# Interface edits in an antibody Fv against glycine cleavage system H protein

The target was glycine cleavage system H protein from Alphaproteobacteria.

Target sequence (residues cited without a prefix): MSIVRFNDNHQWVRLDGSEAVVGITDYAQTQLGEIVHVDLPQVGKRVEQAREVAAIESVKVANELLAPLSGEVTGVNTALNDDPAKINGDPMGKGWLFKLRLADAKEFDALLDEEAYKRFVNALGTTNL

Starting Fv (heavy chain H:, light chain L:, each numbered sequentially): VH: EVQLQESGPGLVKPSETLSLTCTVSGDSVTRDSVNWIRQPPGRALEWMGYIYYNGNTNYSLSLRSRITISRDTSKNQYSLRLSSVTAADTAMYYCALRPIFSLKKIYWGQGTTVTVSS VL: DIVLTQSPSSLSASVGDRVTITCRASESLKILGNNYLHWFQQKPGKAPKLLIYLASKLQSGVPSRFSGSGSGTDFTLTISSLQPEDFATYYCQQDWEYKMTFGQGTKLEIK

Predicted complex (target, then binder):
């Protein structure tokens, strides 16, 4: 059974054993607008939590994506090279970005569960409106 | 390292077209925009427009009717054309290369002064 | 289009002073916890130099006396102890839709 958790950078992480699948949330893709390109990491790259691992370009802005957890990149979604808009259409499914073999399971345990993430996003809405 | 150099006439007569070239040399950047920014004497920096790496252009609202930014047949050279100039177009003109994914790396030319005078 | 308004337009200060410059955007520049607002320093006759990117991140090679703060529409550049080389004009700049638009500038002069 996989478990999904979130961080305050609007990334979701689905953990199945030691393999984590990472993407951006529906809130994130809505805020970014149409995604036009992603720069995905190379398989085999070792990353530390909060260090640069990927980048995303939308019609509005481009920015670096930080690793949500420490680990080694074990897979990337190459379908996004031809169709990055899958992130907009199905951010938690076909829009996944990359996979990590986790180095430290405690980092995952510190992430937000779905209820906590929903509260976090709701608080942002009252500030921006 | 990327280097940019602006070139063109330093003096342009009113009602004519200002035309400048930005030559880019050094290491290549694959995803960038090339921007034109001007600064009238003693005044603020004014963004004029860009050409994006896919060839699309975007221009400031105030200049949109008079400006064209283009890329030459070689990716290493960019042009600015500003038609129907007046004394208000007298300024230092810069080109700047902005990598899309590297927000902390922006490359500026040294600037070239253009005076609009009869 | 987004308008950036800096305050003050000019100020005089002495070496060693703490200086604060503000920038207000007409719309929020915050997406996903990042604020797309940058600070530049410009000396006469020279191209602008990046100091702070994404509101608060210090550019490599920039002294730590420079710092940025703020979020959404309100941003601040602080120089904690002015040095002689800091007398210049300062600009905030946003890059929404990859446009490089600037505030009107703040001229910092020696008192």

All structures were computer models, and every effect on binding was predicted from them rather than measured.

## Heavy-chain contacts with target H37 and E57

Trial 1 made the edit H:R31→L in CDR-H1, where the arginine lay against target H37 and hydrogen-bonded to it. The variant was predicted to bind far worse than the starting design, which remained the incumbent. No reliable pose emerged, but leucine's inability to form a side-chain hydrogen bond was a plausible cause.

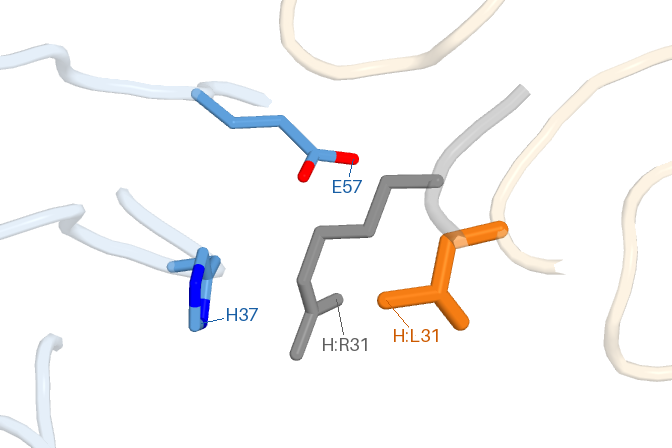
H:R31→L is overlaid on the incumbent's pose near target H37 and E57, with the old side chain gray, the new one orange and target residues blue. In every panel, a dashed line is a polar contact in that particular model; the text counts only contacts that most of the models share.

In trial 2, H:I100→P replaced a CDR-H3 isoleucine that rested on target E57. Predicted binding was about the same, and the edit was not kept. Proline only grazed E57, while H:Y53 lost its contacts there and H:F101 left target A62. New packing of H:F101 on target V38 and of L:Y98 on E57 may have compensated.

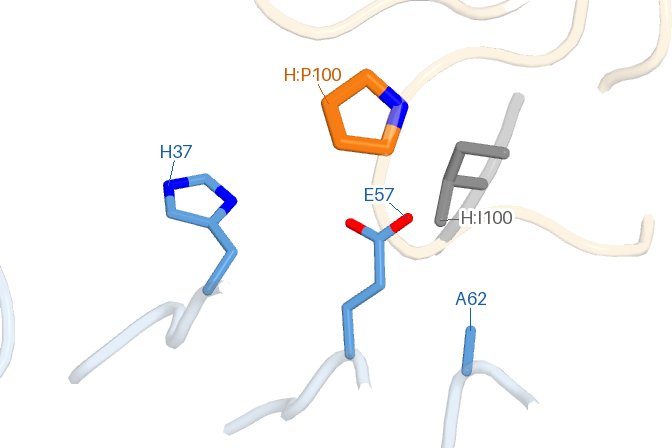
H:I100→P is shown with target H37, E57 and A62.

## Loops around target K60, V61 and the neighboring helix

Trial 3 combined L:L32→Y/L:E97→T. The CDR-L1 leucine nestled among target H10 and the helical residues Y27, A28, Q31 and L32, while the CDR-L3 glutamate shared a backbone hydrogen bond with target K60. The pair brought a large predicted loss and was dropped. The complex could not be modelled with confidence. Tyrosine may have crowded the leucine's site, although neither edit was tested alone.

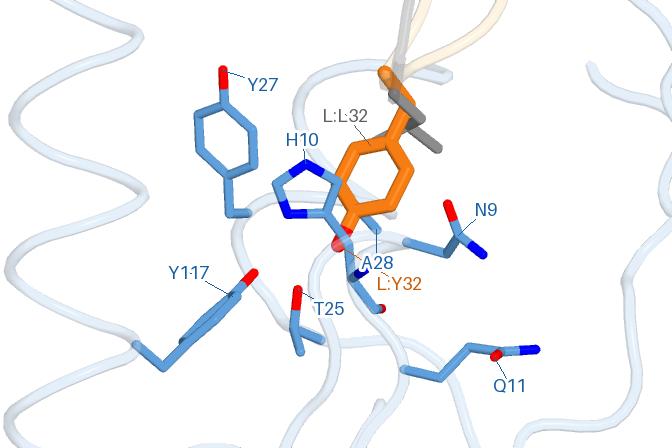
L:L32→Y is overlaid on the incumbent's pose among target residues including H10, Y27 and A28.

Trial 4 introduced L:W96→V in CDR-L3, removing a tryptophan that leaned on target V61. This edit was expected to enhance affinity, and the variant became the incumbent. Valine made only glancing contact with target K60, and L:I31 lost its packing against target Q31 and L32. These contacts did not explain the gain, though a smaller side chain might have eased the loop's fit.

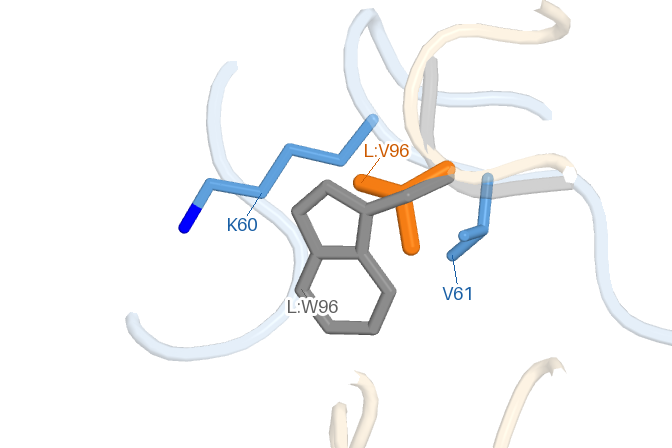
L:W96→V is shown beside target K60 and V61.

Trial 5 tested H:F101→I/L:Y36→S. The CDR-H3 phenylalanine spanned target strand residues H37, A55, I56, E57 and A62, and the CDR-L1 tyrosine touched target V61 and hydrogen-bonded to N63. Together the edits were predicted to diminish binding, so the incumbent stood. Isoleucine reached only A55, and serine scarcely met V61. Both smaller residues covered less of the target, so either could have contributed.

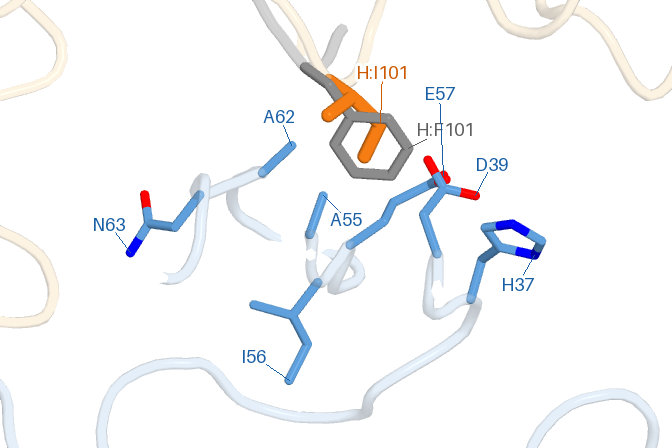
H:F101→I is shown with target residues including H37, A55, I56, E57 and A62.

In trial 6, L:I31→R/L:E97→P changed a CDR-L1 isoleucine lying against target K60 and V61, along with the glutamate whose backbone bonded to K60. The combination was expected to reduce affinity sharply and was discarded. It yielded no dependable pose. Arginine might have been repelled by K60, while proline, which lacks an amide hydrogen and restricts the main chain, might have disrupted the backbone pairing.

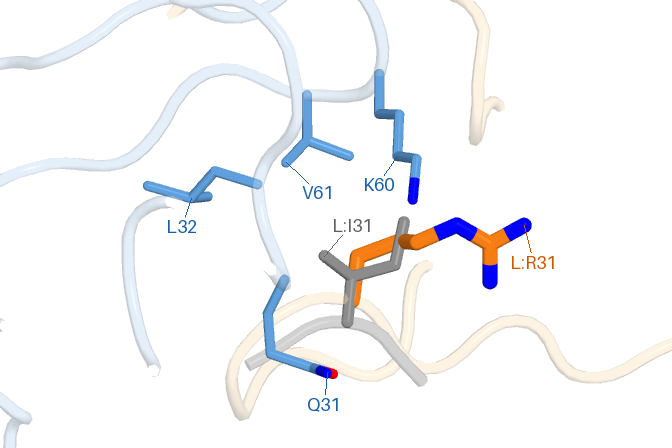
L:I31→R is overlaid on the incumbent's pose near target Q31, L32, K60 and V61.

Trial 7 paired H:D32→S/L:G33→V, at CDR-H1 and CDR-L1 positions that had no persistent contact with the target. The variant was predicted to bind better, and both edits joined L:W96→V in the incumbent. H:S32 stayed clear of the target, whereas L:V33 brushed target D8, N9 and H10. Nearby, L:I31 regained contact with target L32, and L:N34 formed a hydrogen bond to target N63. This suggested a better-seated CDR-L1, but removing the aspartate's charge near an acidic target could also have helped.

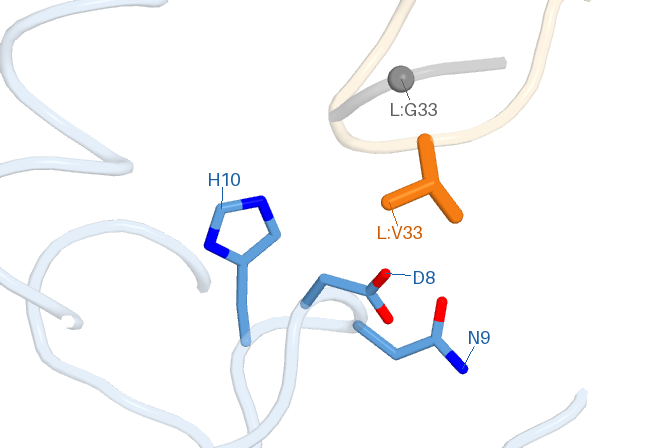
L:G33→V is shown next to target D8, N9 and H10.

## CDR-L1 at the target helix and CDR-H2 at target E57

Trial 8 made the single edit L:L32→E, at the leucine surrounded by target H10, Y27, A28, Q31 and L32. A large predicted loss followed, and leucine was retained. Glutamate gained a hydrogen bond to target N63 but no longer touched target Y27 or L32. The new bond probably could not repay the lost hydrophobic packing and the cost of partly burying a charge.

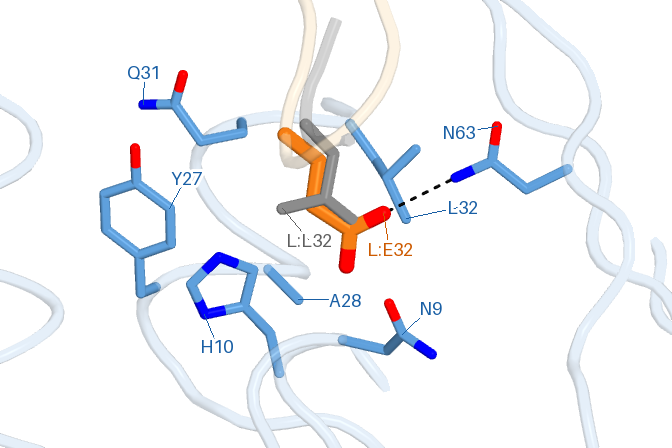
L:L32→E is shown with target residues including H10, Y27, A28, Q31, L32 and N63.

In trial 9, H:Y52→H altered a CDR-H2 tyrosine that hydrogen-bonded to target E57. Expected affinity was essentially unchanged, leaving the incumbent in place. Histidine preserved the bond, and H:I100 picked up contact with target A62. Either polar ring appeared able to serve as the donor.

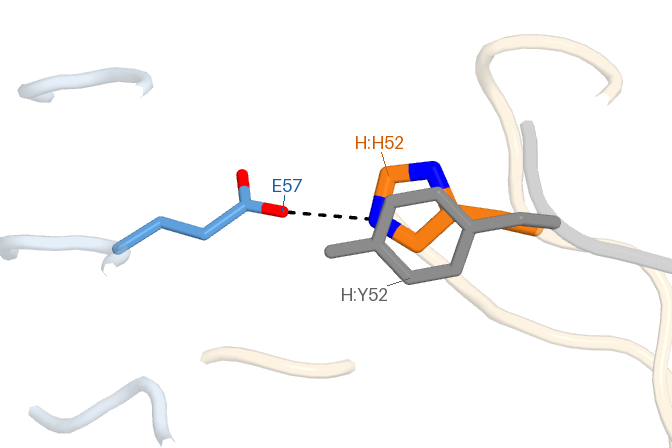
H:Y52→H is shown with target E57.

Trial 10 applied L:L32→H/L:E97→Q to the leucine against target H10 and the helix, and to the glutamate paired with the backbone of target K60. The variant was predicted to bind far worse and was set aside. Its placement was too uncertain to assign contacts. A polar histidine may have suited the leucine's site poorly, but the glutamine's share was unresolved.

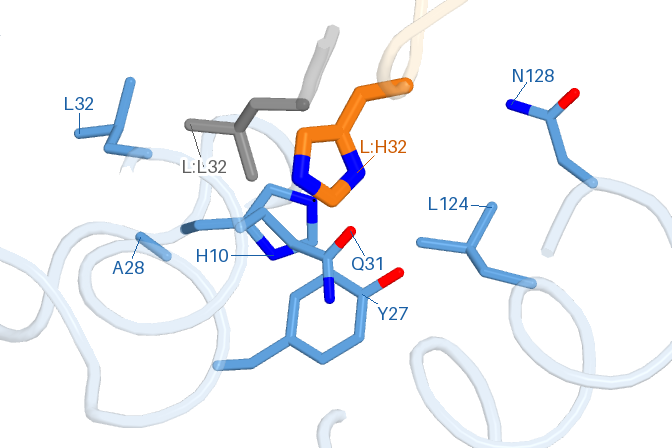
L:L32→H is shown among target residues including H10, Y27, A28, Q31 and L32.

Trial 11 examined H:Y53→R/L:L32→F. The CDR-H2 tyrosine lay against target E57 and hydrogen-bonded to it, while the leucine occupied its site beside the helix. These edits were expected to reduce affinity and were not adopted. Despite its complementary charge, arginine held no lasting contact with E57 or any other target residue. Phenylalanine kept the leucine's partners and added target N63, but L:I31 lost contact with target L32. The missing E57 interaction, the bulkier ring or both could have been responsible.

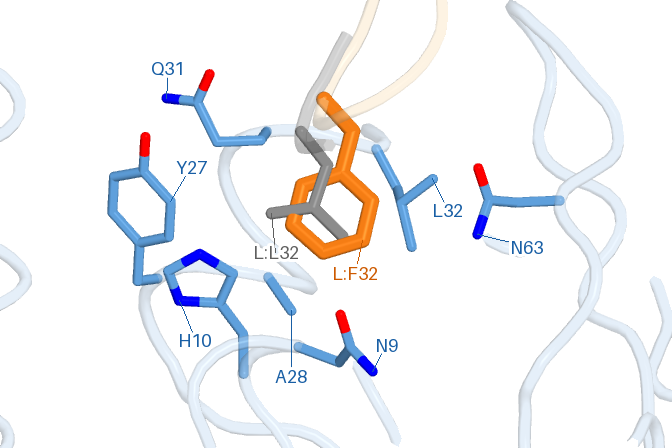
L:L32→F is shown with target residues including H10, Y27, Q31, L32 and N63.

In trial 12, L:L32→G/L:Y36→W replaced the same leucine and the tyrosine that now touched target V61 and hydrogen-bonded to N63 and the A62 backbone. The pair was predicted to diminish binding greatly, and the incumbent was kept. Glycine offered only a backbone hydrogen bond to target Q31. Tryptophan lay against V61 and N63 without the tyrosine's bonds. Elsewhere, L:Y98 gained packing on A62, but H:F101 lost target H37 and D39. Lost packing and lost hydrogen bonds probably both mattered.

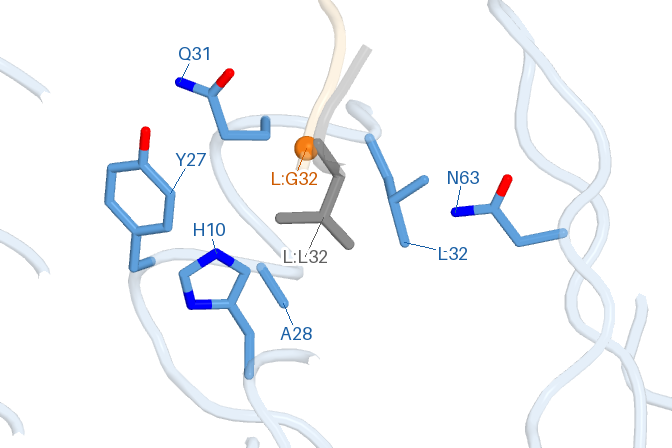
L:L32→G is shown with target H10, Y27, A28, Q31, L32 and N63.

## The CDR3 loops along target E57 to N63

Trial 13 tested L:Y98→E. This CDR-L3 tyrosine rested on target K60 and V61 and hydrogen-bonded to the backbone of S58, V61 and A62. The result was a large predicted loss, so tyrosine stayed. No trustworthy pose was obtained. Glutamate presumably could replace neither the ring's packing nor the hydroxyl's ability to donate a hydrogen bond.

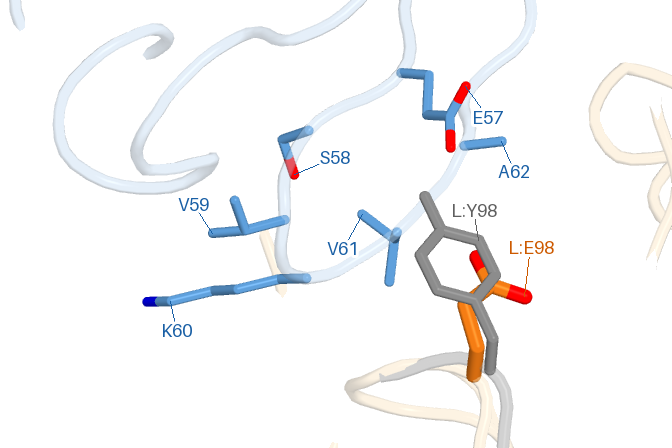
L:Y98→E is shown along target residues E57 to A62.

Trial 14 combined H:I100→G/L:E97→M, changing the isoleucine on target E57 and the glutamate backbone-bonded to target K60. Predicted binding held roughly level, and neither edit was carried forward. Methionine kept the backbone bond and added packing against K60. Glycine made no stable contact and H:Y53 disengaged from E57, but salt bridges appeared from H:R31 to target E57 and from H:K104 to target E52. The gains and losses may have cancelled.

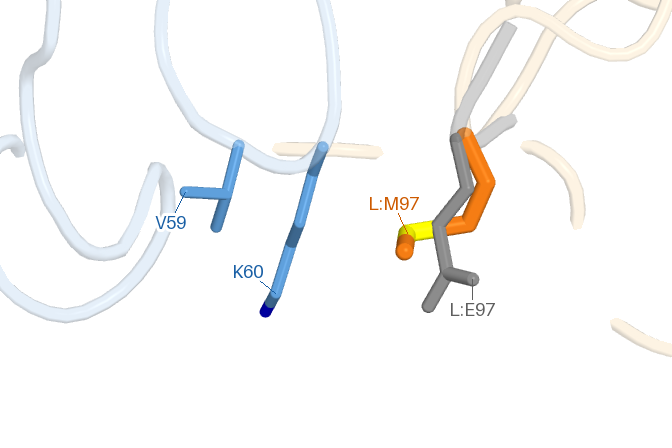
L:E97→M is shown beside target V59 and K60.

In trial 15, L:Y36→L/L:Y98→W replaced two tyrosines that contacted target V61 and together hydrogen-bonded to N63 and the backbone of S58, V61 and A62. The variant was predicted to bind worse and was not retained. Leucine still touched V61, and tryptophan lay on V61 and A62, but neither formed those hydrogen bonds. Although L:E97 gained packing on target K60, packing alone apparently could not replace the hydroxyl groups. The two edits' contributions were not separated.

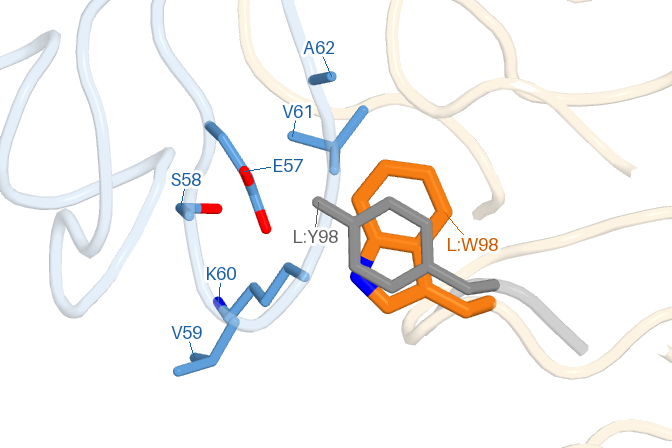
L:Y98→W is shown along target residues E57 to A62.

## The interface as a whole

The best design came from trial 7 and carried H:D32→S/L:G33→V/L:W96→V. It was predicted to bind far better than the starting Fv, and its interface was modelled with confidence.

Best design: VH: EVQLQESGPGLVKPSETLSLTCTVSGDSVTRSSVNWIRQPPGRALEWMGYIYYNGNTNYSLSLRSRITISRDTSKNQYSLRLSSVTAADTAMYYCALRPIFSLKKIYWGQGTTVTVSS VL: DIVLTQSPSSLSASVGDRVTITCRASESLKILVNNYLHWFQQKPGKAPKLLIYLASKLQSGVPSRFSGSGSGTDFTLTISSLQPEDFATYYCQQDVEYKMTFGQGTKLEIK

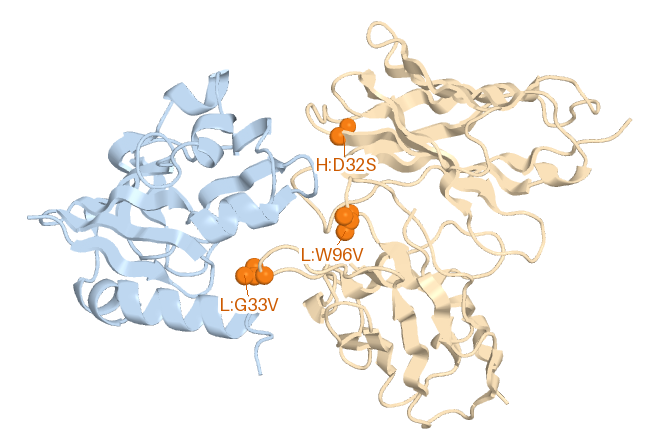
The whole complex is shown with the target pale blue, the binder pale orange and the side chains changed by H:D32→S/L:G33→V/L:W96→V as orange spheres.

The predictions favored preserving the main contacts while adjusting their neighbors, with valine replacing tryptophan at L:96, and H:S32 introduced together with L:V33. Single edits gave the clearest support for an arginine at H:31 bonding to target H37, a hydrophobic leucine at L:32 against target H10 and the helix, and a tyrosine at L:98 bonding to the target backbone between S58 and A62. Paired edits suggested, less directly, keeping a broad aromatic at H:101, hydrogen-bonding tyrosines at H:53 and L:36, and a nonpolar residue at L:31.

The models tolerated histidine at H:52, proline at H:100, and glycine at H:100 alongside a methionine at L:97 that preserved the backbone bond to target K60. They disfavored every variant with a charged, polar, aromatic or absent side chain at L:32, and every variant that gave up the light-chain tyrosines' hydrogen bonds around target V61.